Researcher: The target is a bacterial HIT domain-containing protein, and the site spans a helix and the neighbouring strands and loops. The binder is a 71-residue minibinder.

Target sequence: MPLPKPTYKKPREQINSFEESTWHANDTPFYETEQVAVFKDLYPCTEGHLLFIPKQNEPDYIAEAYKLAYRCGEQWMEEEKIDGFNVGQNRGKCAGQTIMWPHVHFIPRKDGDIKNGQKGNGIRLSFPNGDHKEYY

Starting binder: RKYRLSEEQAFDLTVFMASAEFFGGGFSDDAFDAFLRSQGVDDPGDLSPEAFRETIRAFSRDWNRRRRAAQ

How do they meet?

Modeller: The binder's first and third helices lie against the target helix running through Arg71, Trp76 and Glu79. Its first helix also reaches target strand residues such as Tyr31 and loop residues such as Lys81. All structures and binding outcomes here are computed predictions, with no experimental measurement behind them. Each trial mutates the best design so far, called the template, and is compared with it.

Researcher: What does A10M do in the first helix?

Modeller: Predicted binding is essentially unchanged, so the template stays. Alanine only grazes target Tyr31, and the longer methionine does no more.

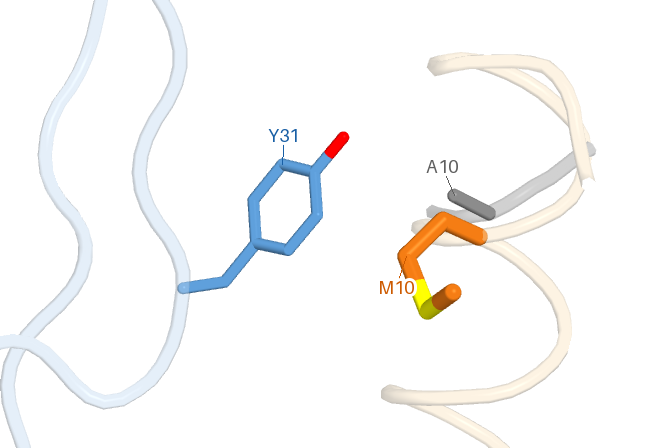
A10M beside target Tyr31, with the old side chain in gray, the new one in orange and the target in blue. Throughout, dashed lines are the polar contacts of just the one model drawn; some don't hold up in repeat predictions, and the text doesn't count them.

Researcher: And R61P, in the third helix?

Modeller: It leaves predicted binding about level and is not kept. Binder Arg61 forms a salt bridge with target Glu78, whereas proline has no stable contact. That bridge appears dispensable in this design.

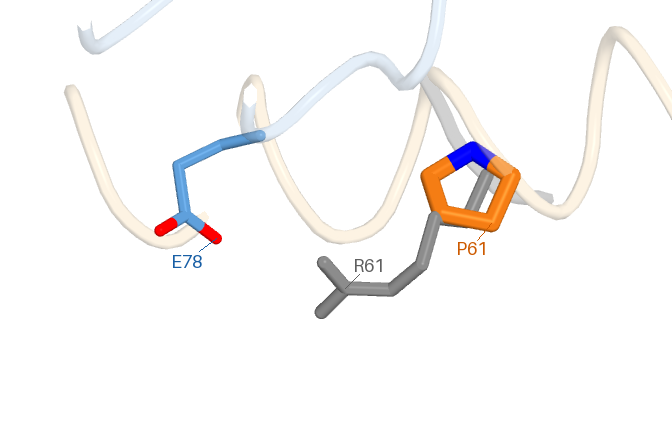
R61P shown with target Glu78.

Researcher: What about A20E, in the first helix?

Modeller: This mutation is predicted to boost binding, and it enters the template. Alanine hardly reaches target Lys81, but the longer, negatively charged glutamate forms a salt bridge with it. Binder Arg53 and Arg57 also gain bridges to target Glu78, so better charge pairing is a plausible cause.

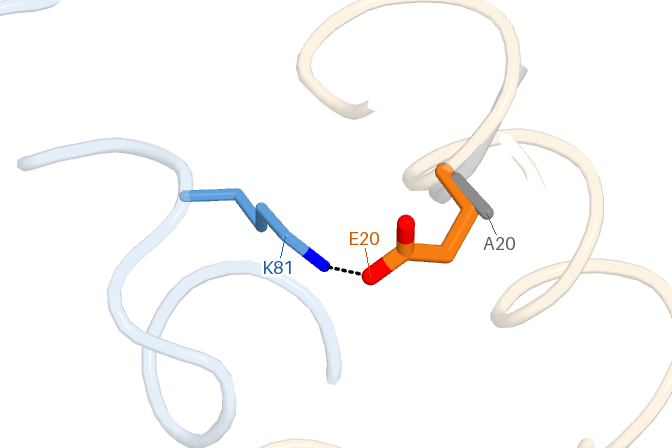
A20E shown with target Lys81.

Researcher: How does F23K fare, at the end of that helix?

Modeller: It is predicted to diminish binding sharply, and Phe23 stays. The ring rests against target Glu47, Trp76, Lys81, Ile82 and Lys110. Lysine hydrogen-bonds to the Glu47 backbone and touches target Lys81, Ile82 and Pro108, but both it and binder Phe22 lose Trp76. A flexible, charged chain seems a poor substitute for a broad nonpolar ring.

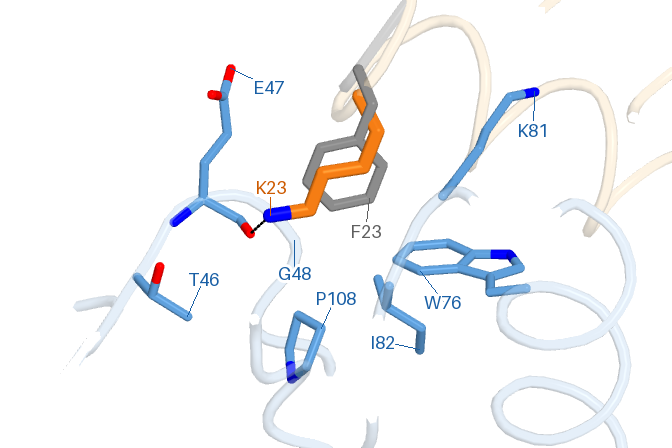
F23K among target Glu47, Trp76, Lys81, Ile82 and Pro108.

Researcher: What happens with W63Q, in the third helix?

Modeller: The prediction is a boost in binding, so Gln63 is carried forward. Neither tryptophan nor glutamine makes a lasting target contact, leaving no direct explanation. The effect may be indirect, since binder Ser19 now lies against target Lys81, and binder Ser60 against target Glu79.

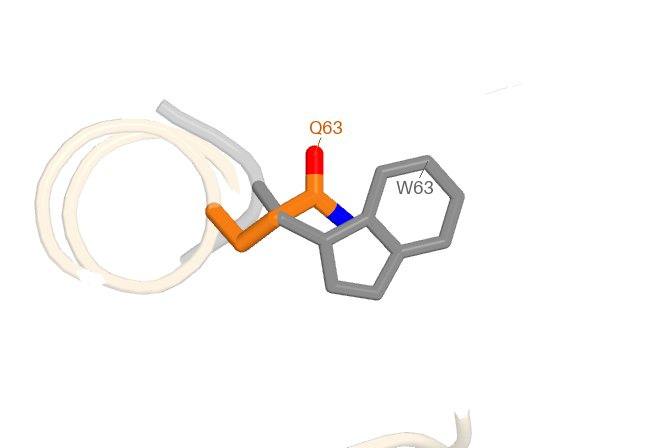
W63Q, with no target residue near enough to be drawn.

Researcher: What comes of F11Y/V15A, a turn apart in the first helix?

Modeller: Together they are predicted to diminish binding, and neither is kept. Binder Phe11 sits among target Tyr31, Phe52, Leu68, Arg71 and Cys72. Tyrosine adds a hydrogen bond to the Leu68 backbone but gives up Phe52 and Cys72. Binder Ala15 retains the backbone hydrogen bond to target Trp76 while losing valine's packing against Cys72 and Gln75. Either loss of packing could be responsible.

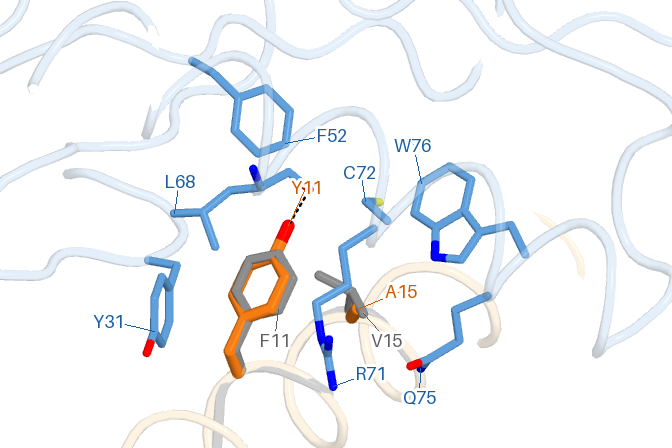
F11Y/V15A with target Tyr31, Phe52, Leu68, Arg71, Cys72, Gln75 and Trp76.

Researcher: And the adjacent pair F22Y/F23I?

Modeller: That pair is predicted to diminish binding greatly, so the template stands. Binder Phe22 contacts target Lys40, Glu47, Gly48, Leu50 and Trp76, and tyrosine loses Glu47 and Trp76. Binder Ile23 holds only target Trp76 and Lys81. The added hydroxyl and the smaller, branched side chain may both fit poorly, but this trial cannot separate them.

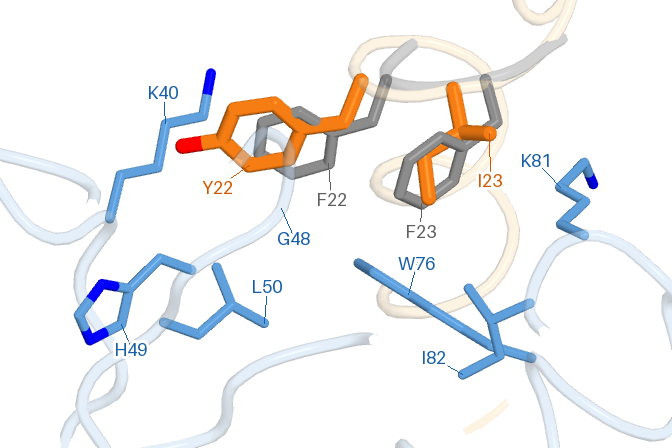
F22Y/F23I with target Lys40, Gly48, Leu50, Trp76, Lys81 and Ile82.

Researcher: What does S19Y do, a turn earlier?

Modeller: Predicted binding is strongly diminished, and serine stays. Binder Ser19 fits against target Trp76 and Lys81 and hydrogen-bonds to Glu79 and Lys81. Tyrosine still touches Trp76 and Lys81 and bonds to the Lys81 backbone, but the Glu79 bond disappears. Its bulk probably disturbs the nearby rings, as binder Phe22 loses target Trp76 and binder Phe23 loses target Lys81 and Ile82.

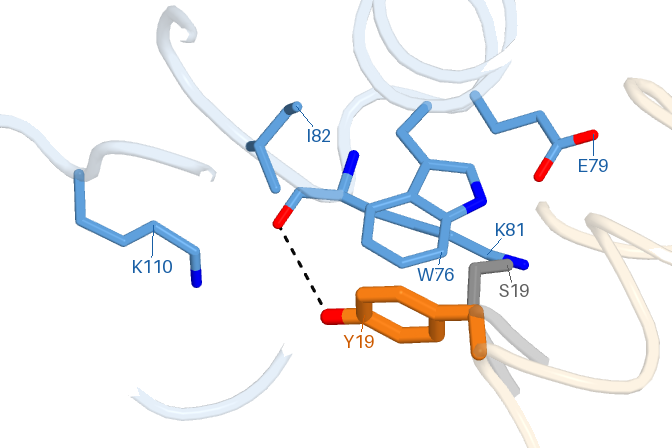
S19Y with target Trp76, Glu79, Lys81 and Ile82.

Researcher: How about V15E, midway along the first helix?

Modeller: It is predicted to diminish binding severely and is set aside. Valine lies against target Cys72 and Gln75, with a backbone hydrogen bond to Trp76. With glutamate the binder shifts position, the new side chain meets target Tyr31 instead, and binder Phe11 comes away from target Tyr31 and Phe52. The likely reason is the cost of burying a charge where valine fits.

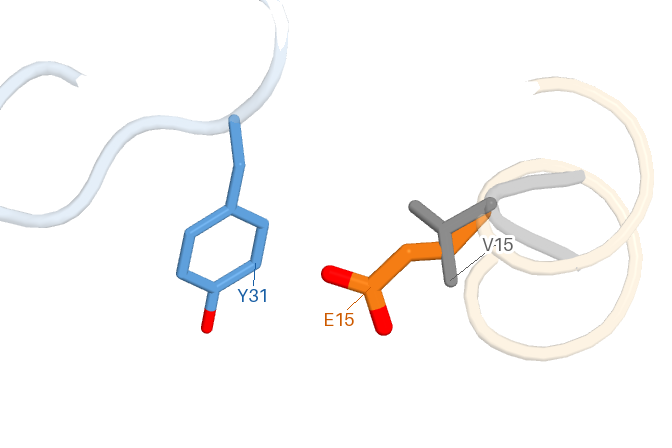
V15E near target Tyr31, with the old binder superimposed on the new pose.

Researcher: What is the outcome for F22N/F23H?

Modeller: These mutations are predicted to diminish binding by a wide margin, so both phenylalanines remain. Binder Asn22 keeps target Glu47 and Gly48 but loses Lys40, Leu50 and Trp76. Binder His23 preserves most of its predecessor's contacts, apart from target Lys110. Both replacements are smaller and more polar, and either could contribute.

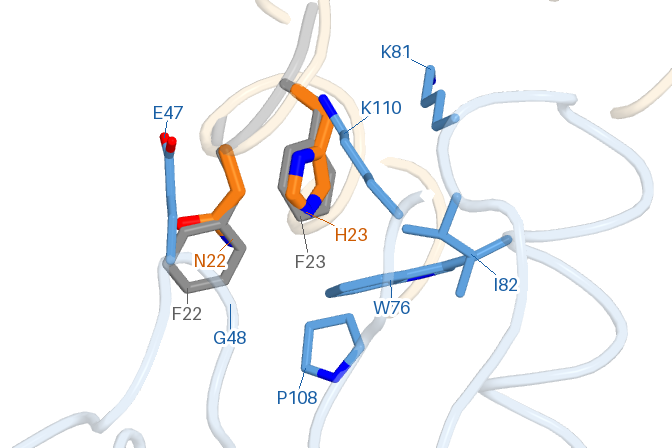
F22N/F23H with target Glu47, Gly48, Trp76, Lys81, Ile82 and Lys110.

Researcher: And V15L/F22M?

Modeller: The pair is predicted to diminish binding and is dropped. Binder Leu15 makes the same contacts as valine, while Met22 keeps target Lys40, Gly48 and Trp76 but misses Glu47 and Leu50. Binder Phe11 also loses target Phe52. Methionine may cover the surface less well, or the larger leucine may nudge the helix.

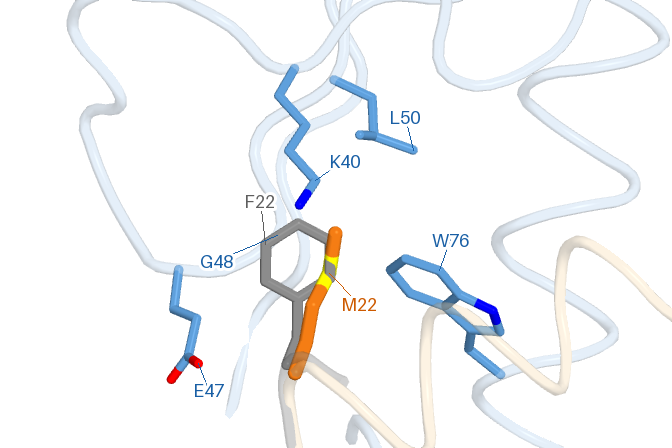
The F22M mutation with target Lys40, Glu47, Gly48, Leu50 and Trp76.

Researcher: What does F22L do alone?

Modeller: Leucine is predicted to diminish binding, leaving the template as it is. It touches target Glu47 and Trp76 but lacks the ring's contacts with Lys40, Gly48 and Leu50. With binder position 22 now isolated, the result suggests that size and shape matter as well as nonpolar character.

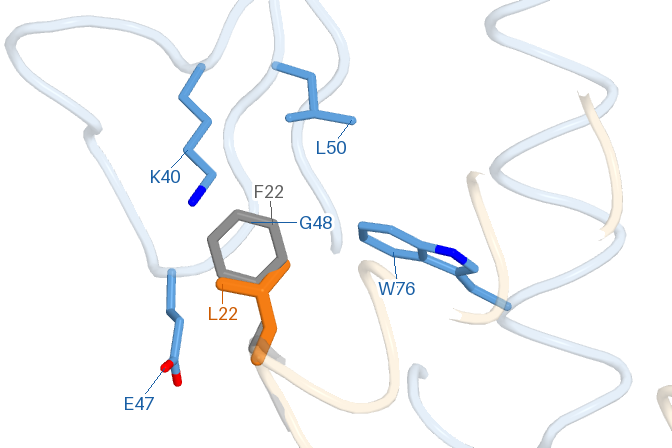
F22L with target Lys40, Glu47, Gly48, Leu50 and Trp76.

Researcher: What about E8R/R57S, which changes the first and third helices together?

Modeller: This combination is predicted to boost binding, and both mutations join the template. Their own contacts do not explain it. Binder Arg8 replaces a salt bridge to target Arg71 with a close approach of like charges, and binder Ser57 still touches target Glu78 but loses the bridge to it. Elsewhere, binder Ser60 gains a hydrogen bond to target Glu79, while binder Arg53 and Arg61 settle against target Gln75 and Glu79, respectively. The third helix may sit better, though neither mutation can take the credit alone.

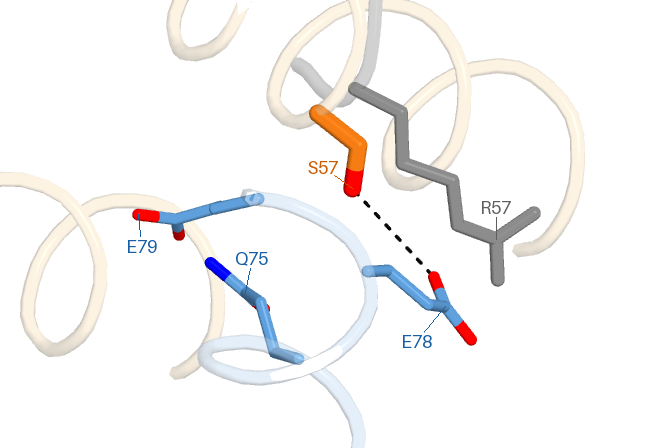
The R57S mutation with target Gln75, Glu78 and Glu79.

Researcher: How does F23I fare by itself?

Modeller: It is predicted to diminish binding steeply and is not adopted. Isoleucine retains target Trp76 and Lys81 but loses the ring's contacts with Glu47, Ile82, Pro108 and Lys110. A side chain that branches close to the backbone apparently cannot span this patch.

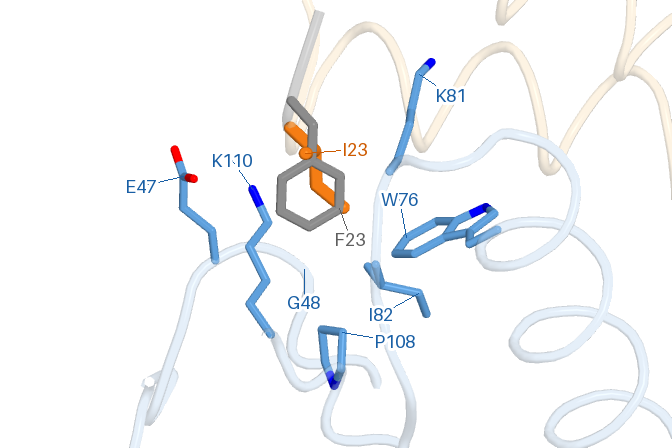
F23I with target Glu47, Trp76, Lys81, Ile82, Pro108 and Lys110.

Researcher: And F16L, in the middle of the first helix?

Modeller: Leucine here is predicted to boost binding, giving a new template. Binder Phe16 leans on target Glu79, whereas leucine only brushes Gln75 and Glu79. Target Lys81 gains a hydrogen bond from binder Asn64 and loses one from binder Ser19. Removing bulk may let the third helix settle against this polar surface, although leucine's own contacts show no clear advantage.

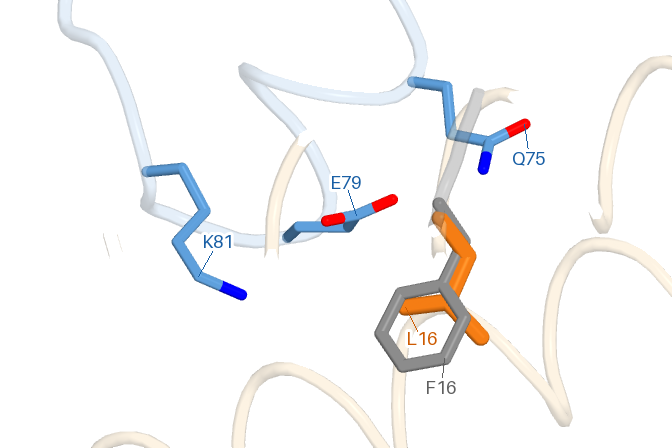
F16L with target Gln75, Glu79 and Lys81.

Researcher: What does I56V do in the third helix?

Modeller: It makes little difference to predicted binding, and the template keeps isoleucine. Both side chains merely skim target Gln75. Binder Ser57 gains a hydrogen bond to target Glu78, with no evident benefit.

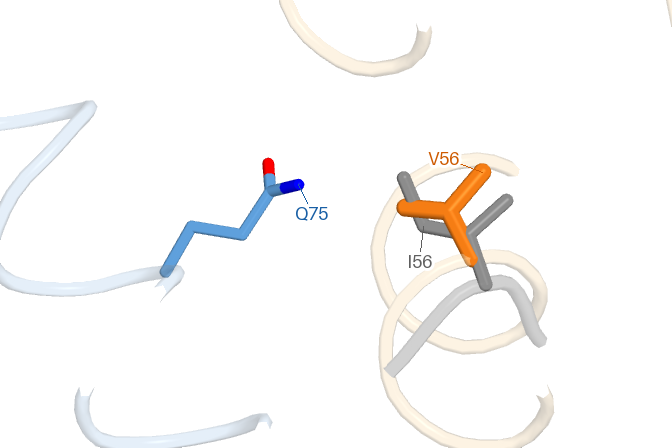
I56V shown with target Gln75.

Researcher: What happens with F23V?

Modeller: Valine is predicted to diminish binding, so Phe23 is retained. Like isoleucine, it touches target Trp76 and Lys81 and loses Glu47, Ile82 and Pro108, which again suggests too little reach. The penalty is milder than isoleucine's, but the templates differ and the contacts do not account for the gap.

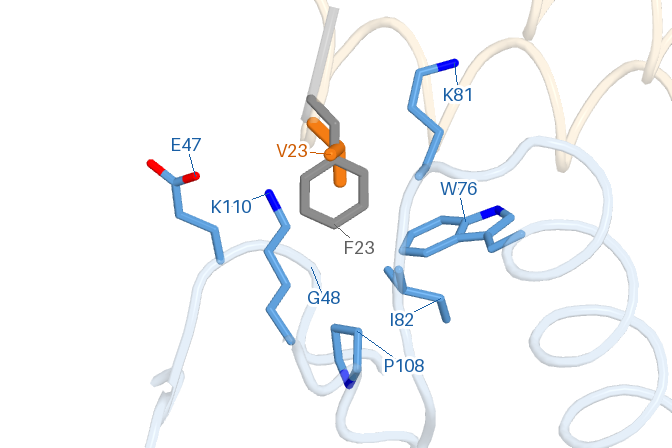
F23V with target Glu47, Trp76, Lys81, Ile82 and Pro108.

Researcher: And L16V/A18L, both in the first helix?

Modeller: They are predicted to diminish binding and are not carried forward. Binder Val16 contacts target Gln75 and Glu79 more fully than leucine does, and binder Leu18 meets target Phe30, as alanine does. The third helix gains some polar contacts, but binder Asp12 loses its backbone hydrogen bond to target Gln75, binder Thr14 leaves target Phe30, and binder Arg53 loses its bridge to target Glu78. Crowding by Leu18 or valine's weaker preference for helices could be at work.

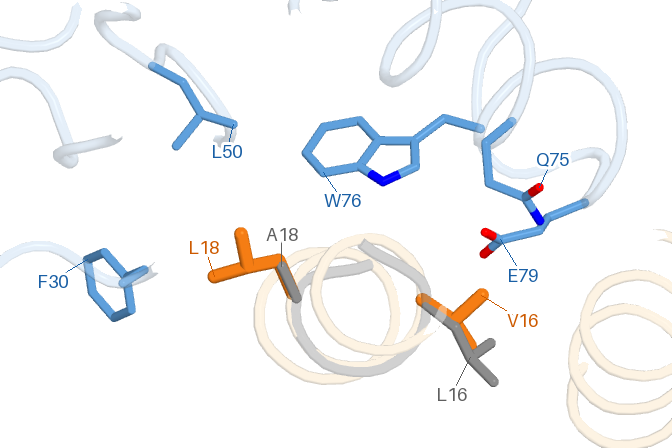
L16V/A18L with target Phe30, Leu50, Gln75, Trp76 and Glu79.

Researcher: Which design ranks best overall?

Modeller: The one carrying E8R/F16L/A20E/R57S/W63Q. It is predicted to bind far better than the start, and its interface is modelled with confidence.

Its sequence is: RKYRLSERQAFDLTVLMASEEFFGGGFSDDAFDAFLRSQGVDDPGDLSPEAFRETISAFSRDQNRRRRAAQ

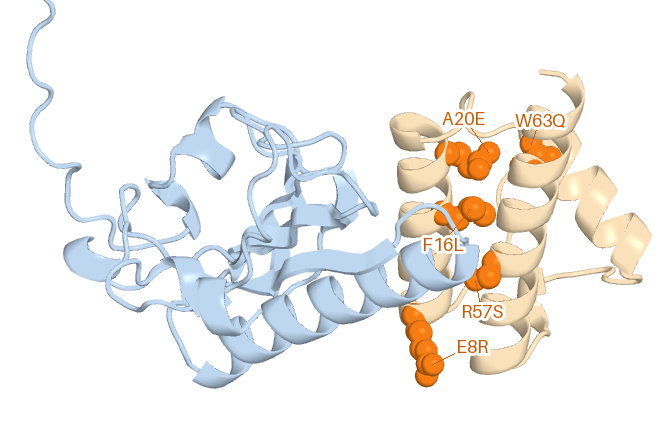
The final complex, with the target in pale blue, the binder in pale orange and side chains that differ from the start as orange spheres.

Researcher: What does this target want from a binder?

Modeller: The predictions favor a helix with a closely fitted nonpolar face. Binder Phe22 and Phe23 spread over target Trp76 and the nearby strands and loops, and every variant replacing either ring ranks lower. Binder Val15 supplies a compact, uncharged side chain against target Cys72 and Gln75. Binder Phe11 covers target Tyr31, Phe52 and Leu68, although no trial changes it alone.

Around that face, they favor a small hydrogen-bonding residue at binder position 19, a glutamate at 20 to pair with target Lys81, and leucine over phenylalanine at 16. The third helix adds polar contacts along target Glu78, Glu79 and Lys81 through binder Arg53, Ser60, Arg61 and Asn64. Binder Gln63 is preferred to tryptophan without any lasting target contact, and Arg8 and Ser57 are supported only as a pair.

The predictions argue against a negative charge at binder position 15, a bulky ring at 19, and smaller or more polar side chains at 22 and 23. Some salt bridges appear negotiable, provided the packing around target Trp76 is preserved.